Interviewer: How does a helical minibinder cover hydrophobic side chains that lie among charged ones? That is the problem posed by this site on a GYD domain-containing protein from a Solirubrobacterales bacterium.

The target is: MPTYLTLWNWTEAGIKEFRQTTARVEQIKADFGKLGVTLDVRWTVGPYDGMAIVEAPDEESATAALLRLGSAGNVRTTTMRAFDSDEMARILERAGS

The starting binder is: SEVSDALAELEIANRALNDAIADGNDDDDELDRLERRFDRAFNRFMRAALRRNGEDDDAAEFS

Computed backbone of the complex, before any changes:
């Protein structure tokens, strides 16, 4: 399953509504859970205000979930495709053949 | 495909909304229109993806 890591910061608009952040995330989790998407969201202290790990059965569902997470203008996001150890091992086999 | 077309429209709606926010647009009516566009595109995507997953009517548990 494709996995994405996103890091985000509150925008000015988002900080005004931050009290709704956990409810908003739970709604998004429920909607995308119907498509087999798993979201793991953490709110953080430091240079970023939070992170999410998104796992999805296909890239289209992952992309939609990432757009939904960032779409309300509440956050600015930086998103990366992530590979677990098994995926990385397969990538290394292709590169090392 | 229906899902790919819906996703493309969602990406366009998302870019339009985020561009307006980044540009500091303070026209509440315009921001409302862009948000509604995004919401319609999102709902279209969700319906298309659920329909794809339940192409066999026996698998569909939603209306």
């Amino acid at each position: 399953m494709p996995t994405y890591l996103t890091l985000w910061n509150w925008t000015e608009a988002g900080i005004k509504e931050f009290r709704q952040t956990t409810a908003r995330v739970e709604q998004i989790k429920a909607d995308f859970g119907k498509l087999g998407v798993t979201l793991d969201v953490r709110w953080t202290v430091g240079p970023y205000d939070g992170m999410a790990i998104v796992e999805a059965p296909d890239e289209e569902s992952a992309t939609a979930a990432l757009l939904r997470l960032g779409s309300a203008g509440n956050v600015r996001t930086t998103t990366m495709r992530a590979f677990d150890s098994d995926e990385m091992a397969r990538i290394l086999e292709r590169a090392g053949s | 495909s229906e899902v790919s077309d819906a996703l493309a429209e969602l990406e366009i709606a998302n870019r339009a909304l985020n561009d307006a926010i980044a540009d500091g647009n303070d026209d509440d009516d315009e921001l409302d229109r862009l948000e509604r566009r995004f919401d319609r595109a999102f709902n279209r995507f969700m319906r298309a993806a659920l329909r794809r997953n339940g192409e066999d009517d026996d698998a569909a548990e939603f209306s």

Designer: Its first two helices lie across the target's Phe32, Leu35, Ala64 and Leu67, which are bordered by Asp31, Lys34, Glu60 and Arg68. All structures and binding effects here are computed predictions, not measurements.

Interviewer: Do Phe38 to Tyr and Met46 to Trp strengthen the starting binder's hold?

Designer: No, predicted binding gets weaker, with no reliable pose. On the second helix, Phe38 originally rests on the target's Arg68 and Ser71, and Met46 on its Asp31, Phe32 and Leu35. A rigid indole may fit less well than flexible methionine, but either substitution could be responsible.

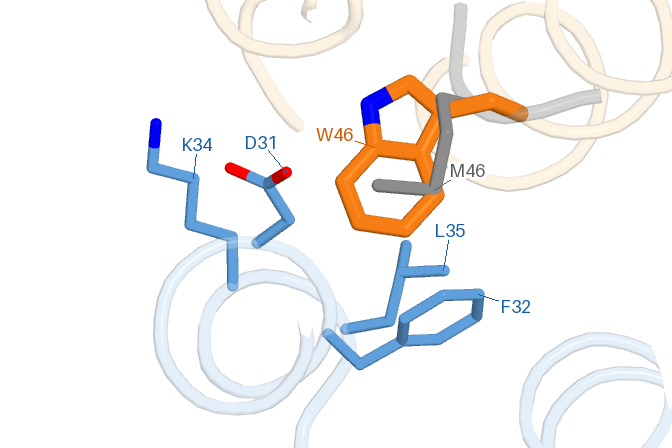
Met46 to Trp by target Asp31, Phe32, Lys34 and Leu35, with the old side chain gray, the new orange and target residues blue. Each close-up shows one of several predicted models, with close polar atoms joined by dashes; the text counts only contacts that most of the models share.

Interviewer: Leu7 to Glu, Phe45 to Trp, Arg52 to Lys and Asn53 to Met would impair recognition. True?

Designer: True, as modelled, and the placement becomes uncertain. Leu7, on the first helix, packs against the target's Glu60, Thr63 and Ala64, so glutamate could bring two acids together. The substitutions also alter Phe45's cover of target Ala64 and Arg52's salt bridges to target Asp58 and Glu60.

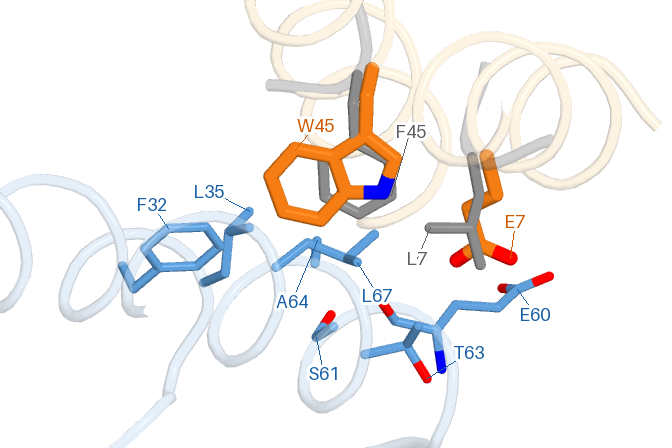
Phe45 to Trp and Leu7 to Glu, laid onto the earlier pose, near target Glu60, Thr63 and Ala64.

Interviewer: How's binding affected by Leu10 to Val, Asn18 to Ile, Phe42 to Thr and Ala49 to Leu?

Designer: Negatively, in the prediction, which finds no convincing arrangement. Leu10 covers the target's Ala64 and Leu67, and Phe42 its Phe32 and Arg68. Shorter, beta-branched replacements may leave gaps, while leucine at 49 might crowd target Leu35.

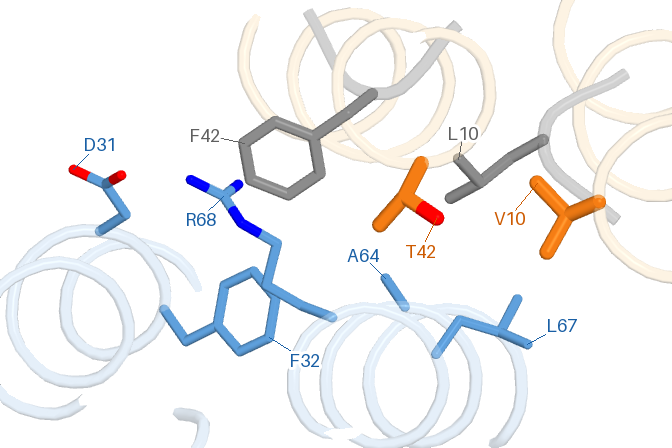
Phe42 to Thr and Leu10 to Val near target Phe32, Ala64, Leu67 and Arg68.

Interviewer: Is the interaction likely to be reinforced by Leu7 to Met?

Designer: No, likely undermined, with no dependable pose. Methionine is also hydrophobic, so leucine's compact, branched shape probably matters against target Thr63 and Ala64.

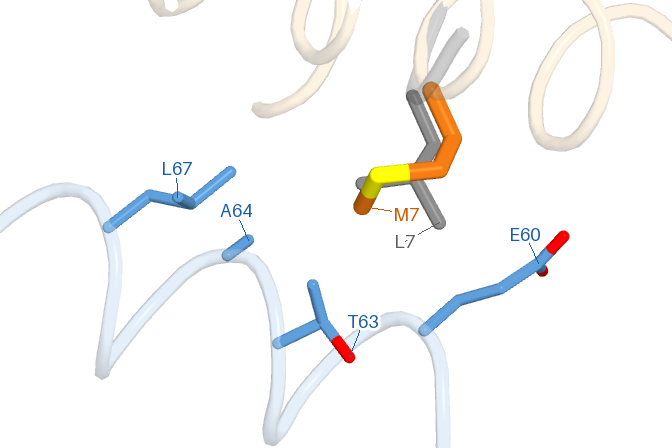
Leu7 to Met beside target Glu60, Thr63, Ala64 and Leu67.

Interviewer: Would you keep or drop Phe38 to Ala?

Designer: Drop it; predicted binding suffers and the docking is unclear. A methyl group presumably cannot replace the ring's broad contact with target Arg68 and Ser71.

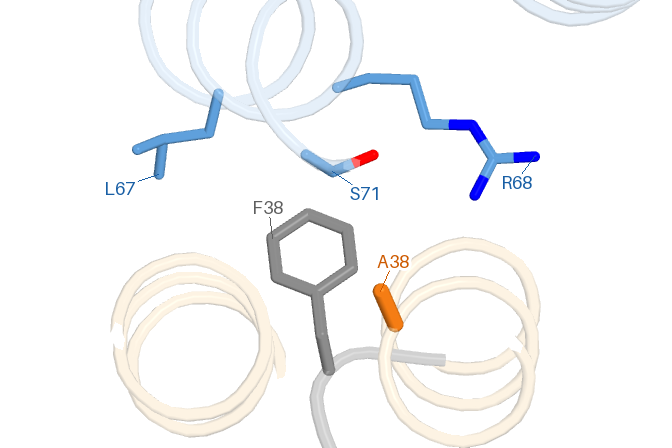
Phe38 to Ala beside target Leu67, Arg68 and Ser71.

Interviewer: Does binding get worse or better with Asn14 to Asp and Phe62 to Tyr?

Designer: Better, most likely, so this becomes the baseline. Position 14 touches target Leu67 as before. Near the binder's end, Phe62 only grazes target Lys34, whereas tyrosine hydrogen-bonds to it and to target Asp31. Binder Glu61 also gains a salt bridge to that lysine. The hydroxyl is a plausible cause, though the two substitutions aren't separated.

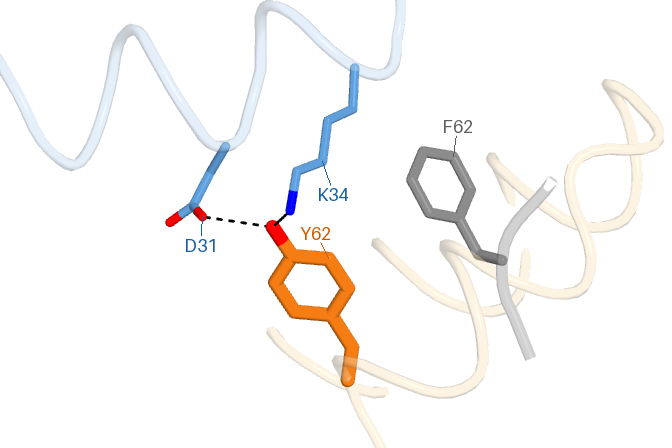
Phe62 to Tyr by target Asp31 and Lys34, with the old binder laid onto the new pose.

Interviewer: Does Glu11 to Gln strengthen binding?

Designer: Yes, predicted binding strengthens greatly, giving a new baseline. On the first helix, glutamate packs against target Leu67, while glutamine merely brushes it and Thr63, so contacts don't explain the gain. A neutral amide may cost less to shield from water beside a hydrophobic patch.

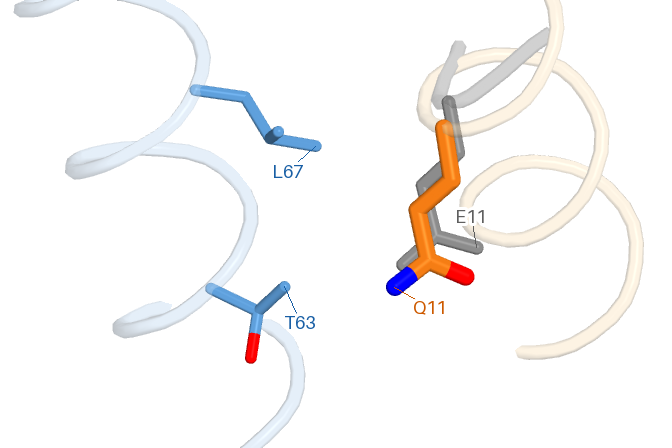
Glu11 to Gln beside target Thr63 and Leu67.

Interviewer: Gln11 to Glu, Leu17 to Ile, Ala22 to Asp and Phe45 to Arg would impair recognition. True?

Designer: True, severely so in the model, which cannot settle on a pose. This undoes the previous round, alters Leu17 where it meets target Ala72, and puts a charge in place of the ring over target Ala64. Any of these could contribute.

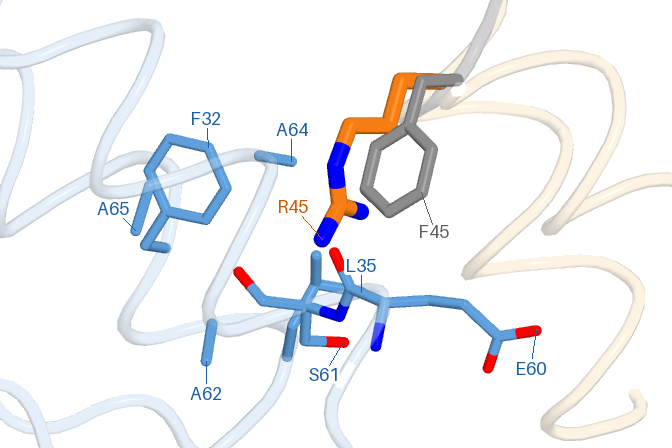
Phe45 to Arg, laid onto the earlier pose, near target Phe32, Leu35, Glu60 and Ala64.

Interviewer: How's binding affected by Ala22 to Gln and Phe45 to Leu?

Designer: Very negatively, by prediction, again without a trustworthy pose. Ala22 has no lasting target contact, so suspicion falls on position 45, where leucine may not reproduce the ring's fit against target Ala64.

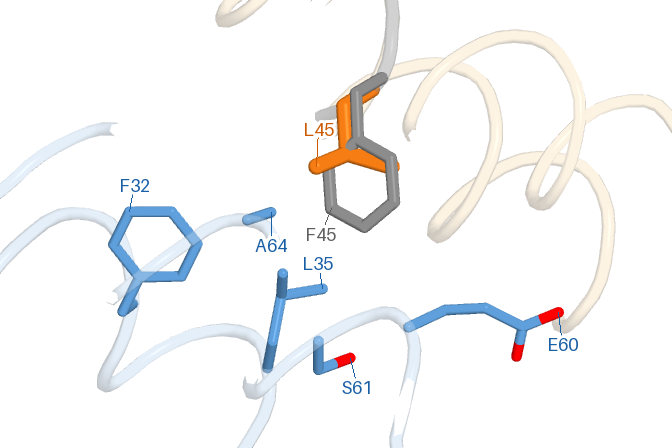
Phe45 to Leu, laid onto the earlier pose, near target Phe32, Leu35 and Ala64.

Interviewer: Is the interaction likely to be reinforced by Ile12 to Leu, Glu35 to Arg, Glu55 to Arg and Asp58 to Leu?

Designer: Yes, likely reinforced, and all four enter the baseline. On the binder's short third helix, Leu58 lies against target Lys34 as aspartate did, and Tyr62 now packs there too. Arg35 skims target Ala72, while positions 12 and 55 make no persistent contact. Leucine may suit lysine's hydrocarbon stem, or shedding negative charge may help.

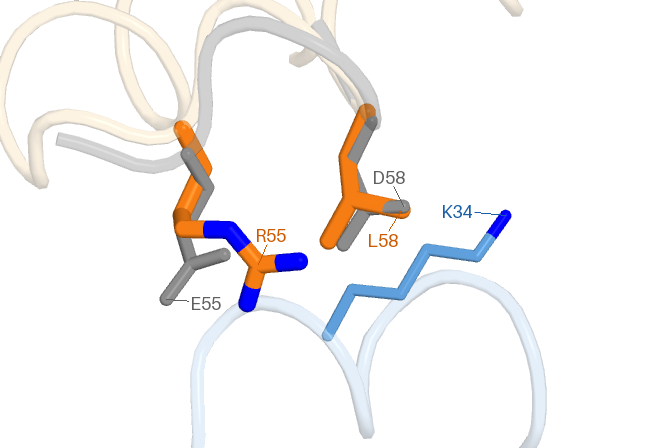
Binder Asp58 to Leu and Glu55 to Arg, with target Lys34.

Interviewer: Would you keep or drop Phe38 to Trp, Phe42 to Thr, Leu50 to Val and Glu61 to Arg?

Designer: Drop them; predicted binding suffers badly. Trp38 adds contact with target Ala72, but Thr42 loses the target's Asp31 and Phe32, and Val50 leaves its Lys34 and hardly reaches its Leu35. Arg61 replaces the salt bridge to target Lys34 with like charges. These losses seem to outweigh the gains, including a hydrogen bond from Asn18 to target Gly73's backbone.

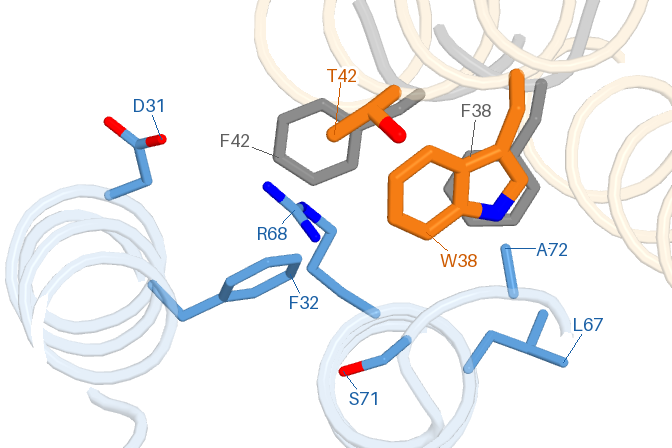
Phe38 to Trp and Phe42 to Thr near target Phe32, Arg68, Ser71 and Ala72.

Interviewer: Does binding get worse or better with Leu10 to Thr and Asn18 to Tyr?

Designer: Worse, most likely. Thr10 keeps target Leu67 but loses Ala64, Tyr18 gives up asparagine's faint touch on target Gly70 and Gly73, and Phe42 slips off target Asp31. As with valine earlier, position 10 may need leucine's reach.

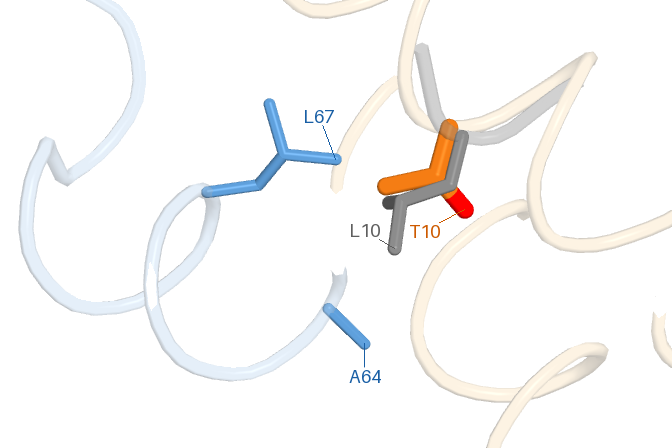
Leu10 to Thr beside target Ala64 and Leu67.

Interviewer: Do Ser4 to Asp and Phe42 to Leu strengthen binding?

Designer: No, predicted binding stays about the same, so the baseline stands. Asp4 trades a hydrogen bond to target Glu60 for a like-charge pairing, apparently tolerable at the helix's beginning. Leu42 loses target Asp31 but, unlike threonine, still covers target Phe32 and Arg68, perhaps the contacts that count.

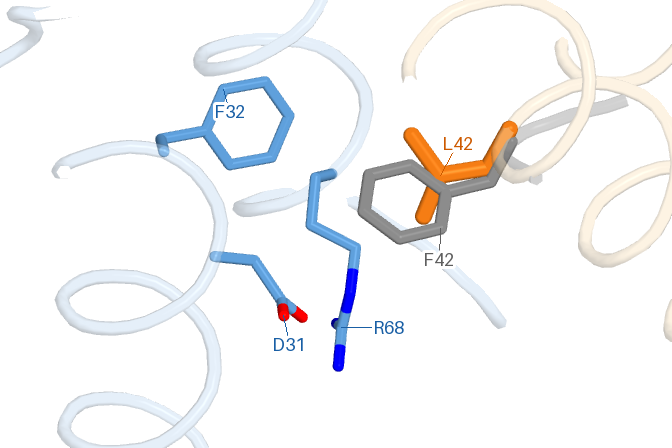
Phe42 to Leu beside target Asp31, Phe32 and Arg68.

Interviewer: Leu7 to Tyr would impair recognition. True?

Designer: True, and the predicted loss is large. Tyrosine keeps the target's Glu60 and Thr63 but loses Ala64, while Val3 and Ile21 come away from target Glu60 and Gly73 respectively. Losses at both ends suggest the bulky ring displaces the first helix.

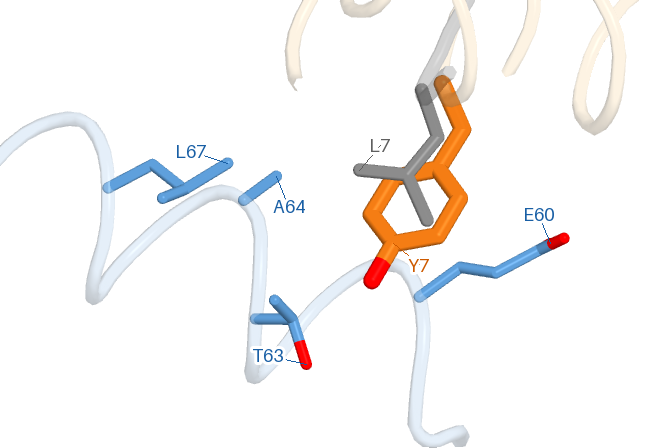
Leu7 to Tyr beside target Glu60, Thr63, Ala64 and Leu67.

Interviewer: How's binding affected by Asp23 to Ala?

Designer: It isn't, really, in the prediction. At the first helix's far end, neither residue engages the target, so removing an acid is evidently not enough in itself. Aspartate stays.

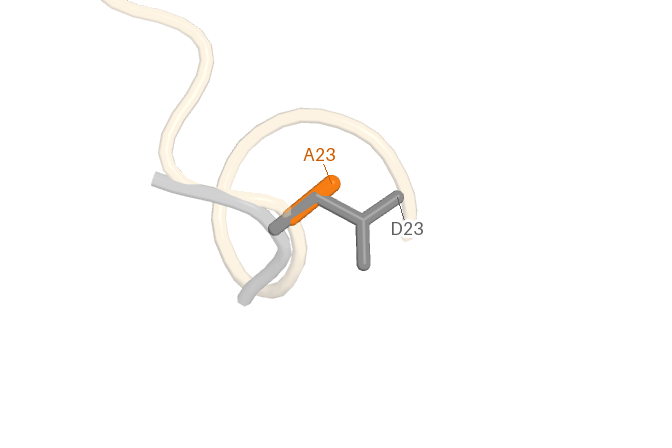
Asp23 to Ala, with no target residue close enough to draw.

Interviewer: Is the interaction likely to be reinforced by Ala60 to Glu?

Designer: No, likely left as is, and the baseline keeps alanine. This third-helix position has no stable target contact either way, so the charge probably just meets water.

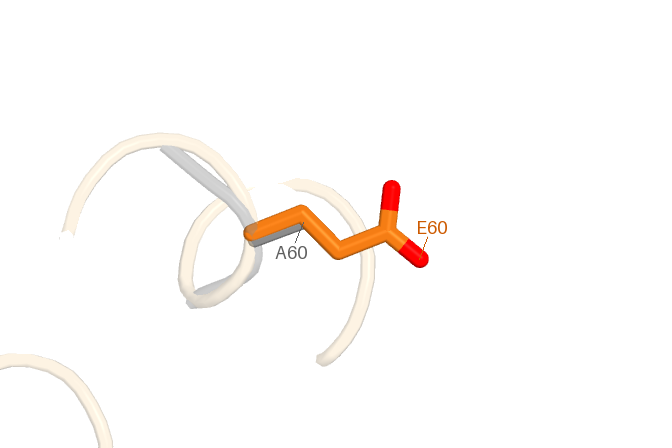
Binder Ala60 to Glu, with no target residue close enough to draw.

Interviewer: Which design comes out best?

Designer: The one from round ten, combining Gln11, Leu12, Asp14, Arg35, Arg55, Leu58 and Tyr62. Its interface is confidently modelled, and it is predicted to bind far better than the start.

Its sequence is: SEVSDALAELQLADRALNDAIADGNDDDDELDRLRRRFDRAFNRFMRAALRRNGRDDLAAEYS

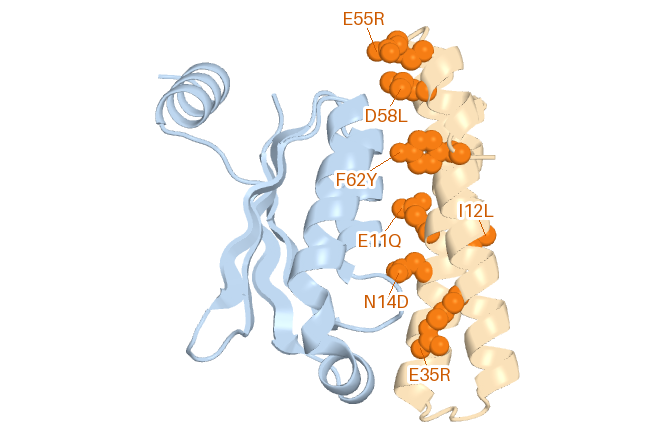
The final complex, with the target pale blue, the binder pale orange and side chains that differ from the start as orange spheres.

Interviewer: What does this target want from a binder?

Designer: The predictions favor closely fitted hydrophobic side chains: Leu7, Leu10 and Phe45 around target Ala64, Phe38 against target Arg68 and Ser71, phenylalanine or leucine at 42 over target Phe32, and Met46 and Leu50 on target Leu35. The evidence is most direct at 7 and 38, which are changed singly.

Around that core, they favor neutral glutamine at 11. The best design also pairs Arg52 with target Asp58 and Glu60, and surrounds target Lys34 with Leu58, Glu61 and Tyr62, though none of these is tested alone. The predictions argue against reshaping Leu7, truncating Phe38 or charging position 11 with glutamate and, more tentatively, against replacing Phe45, putting short beta-branched residues at 10 or 42, or facing target Lys34 with a positive charge.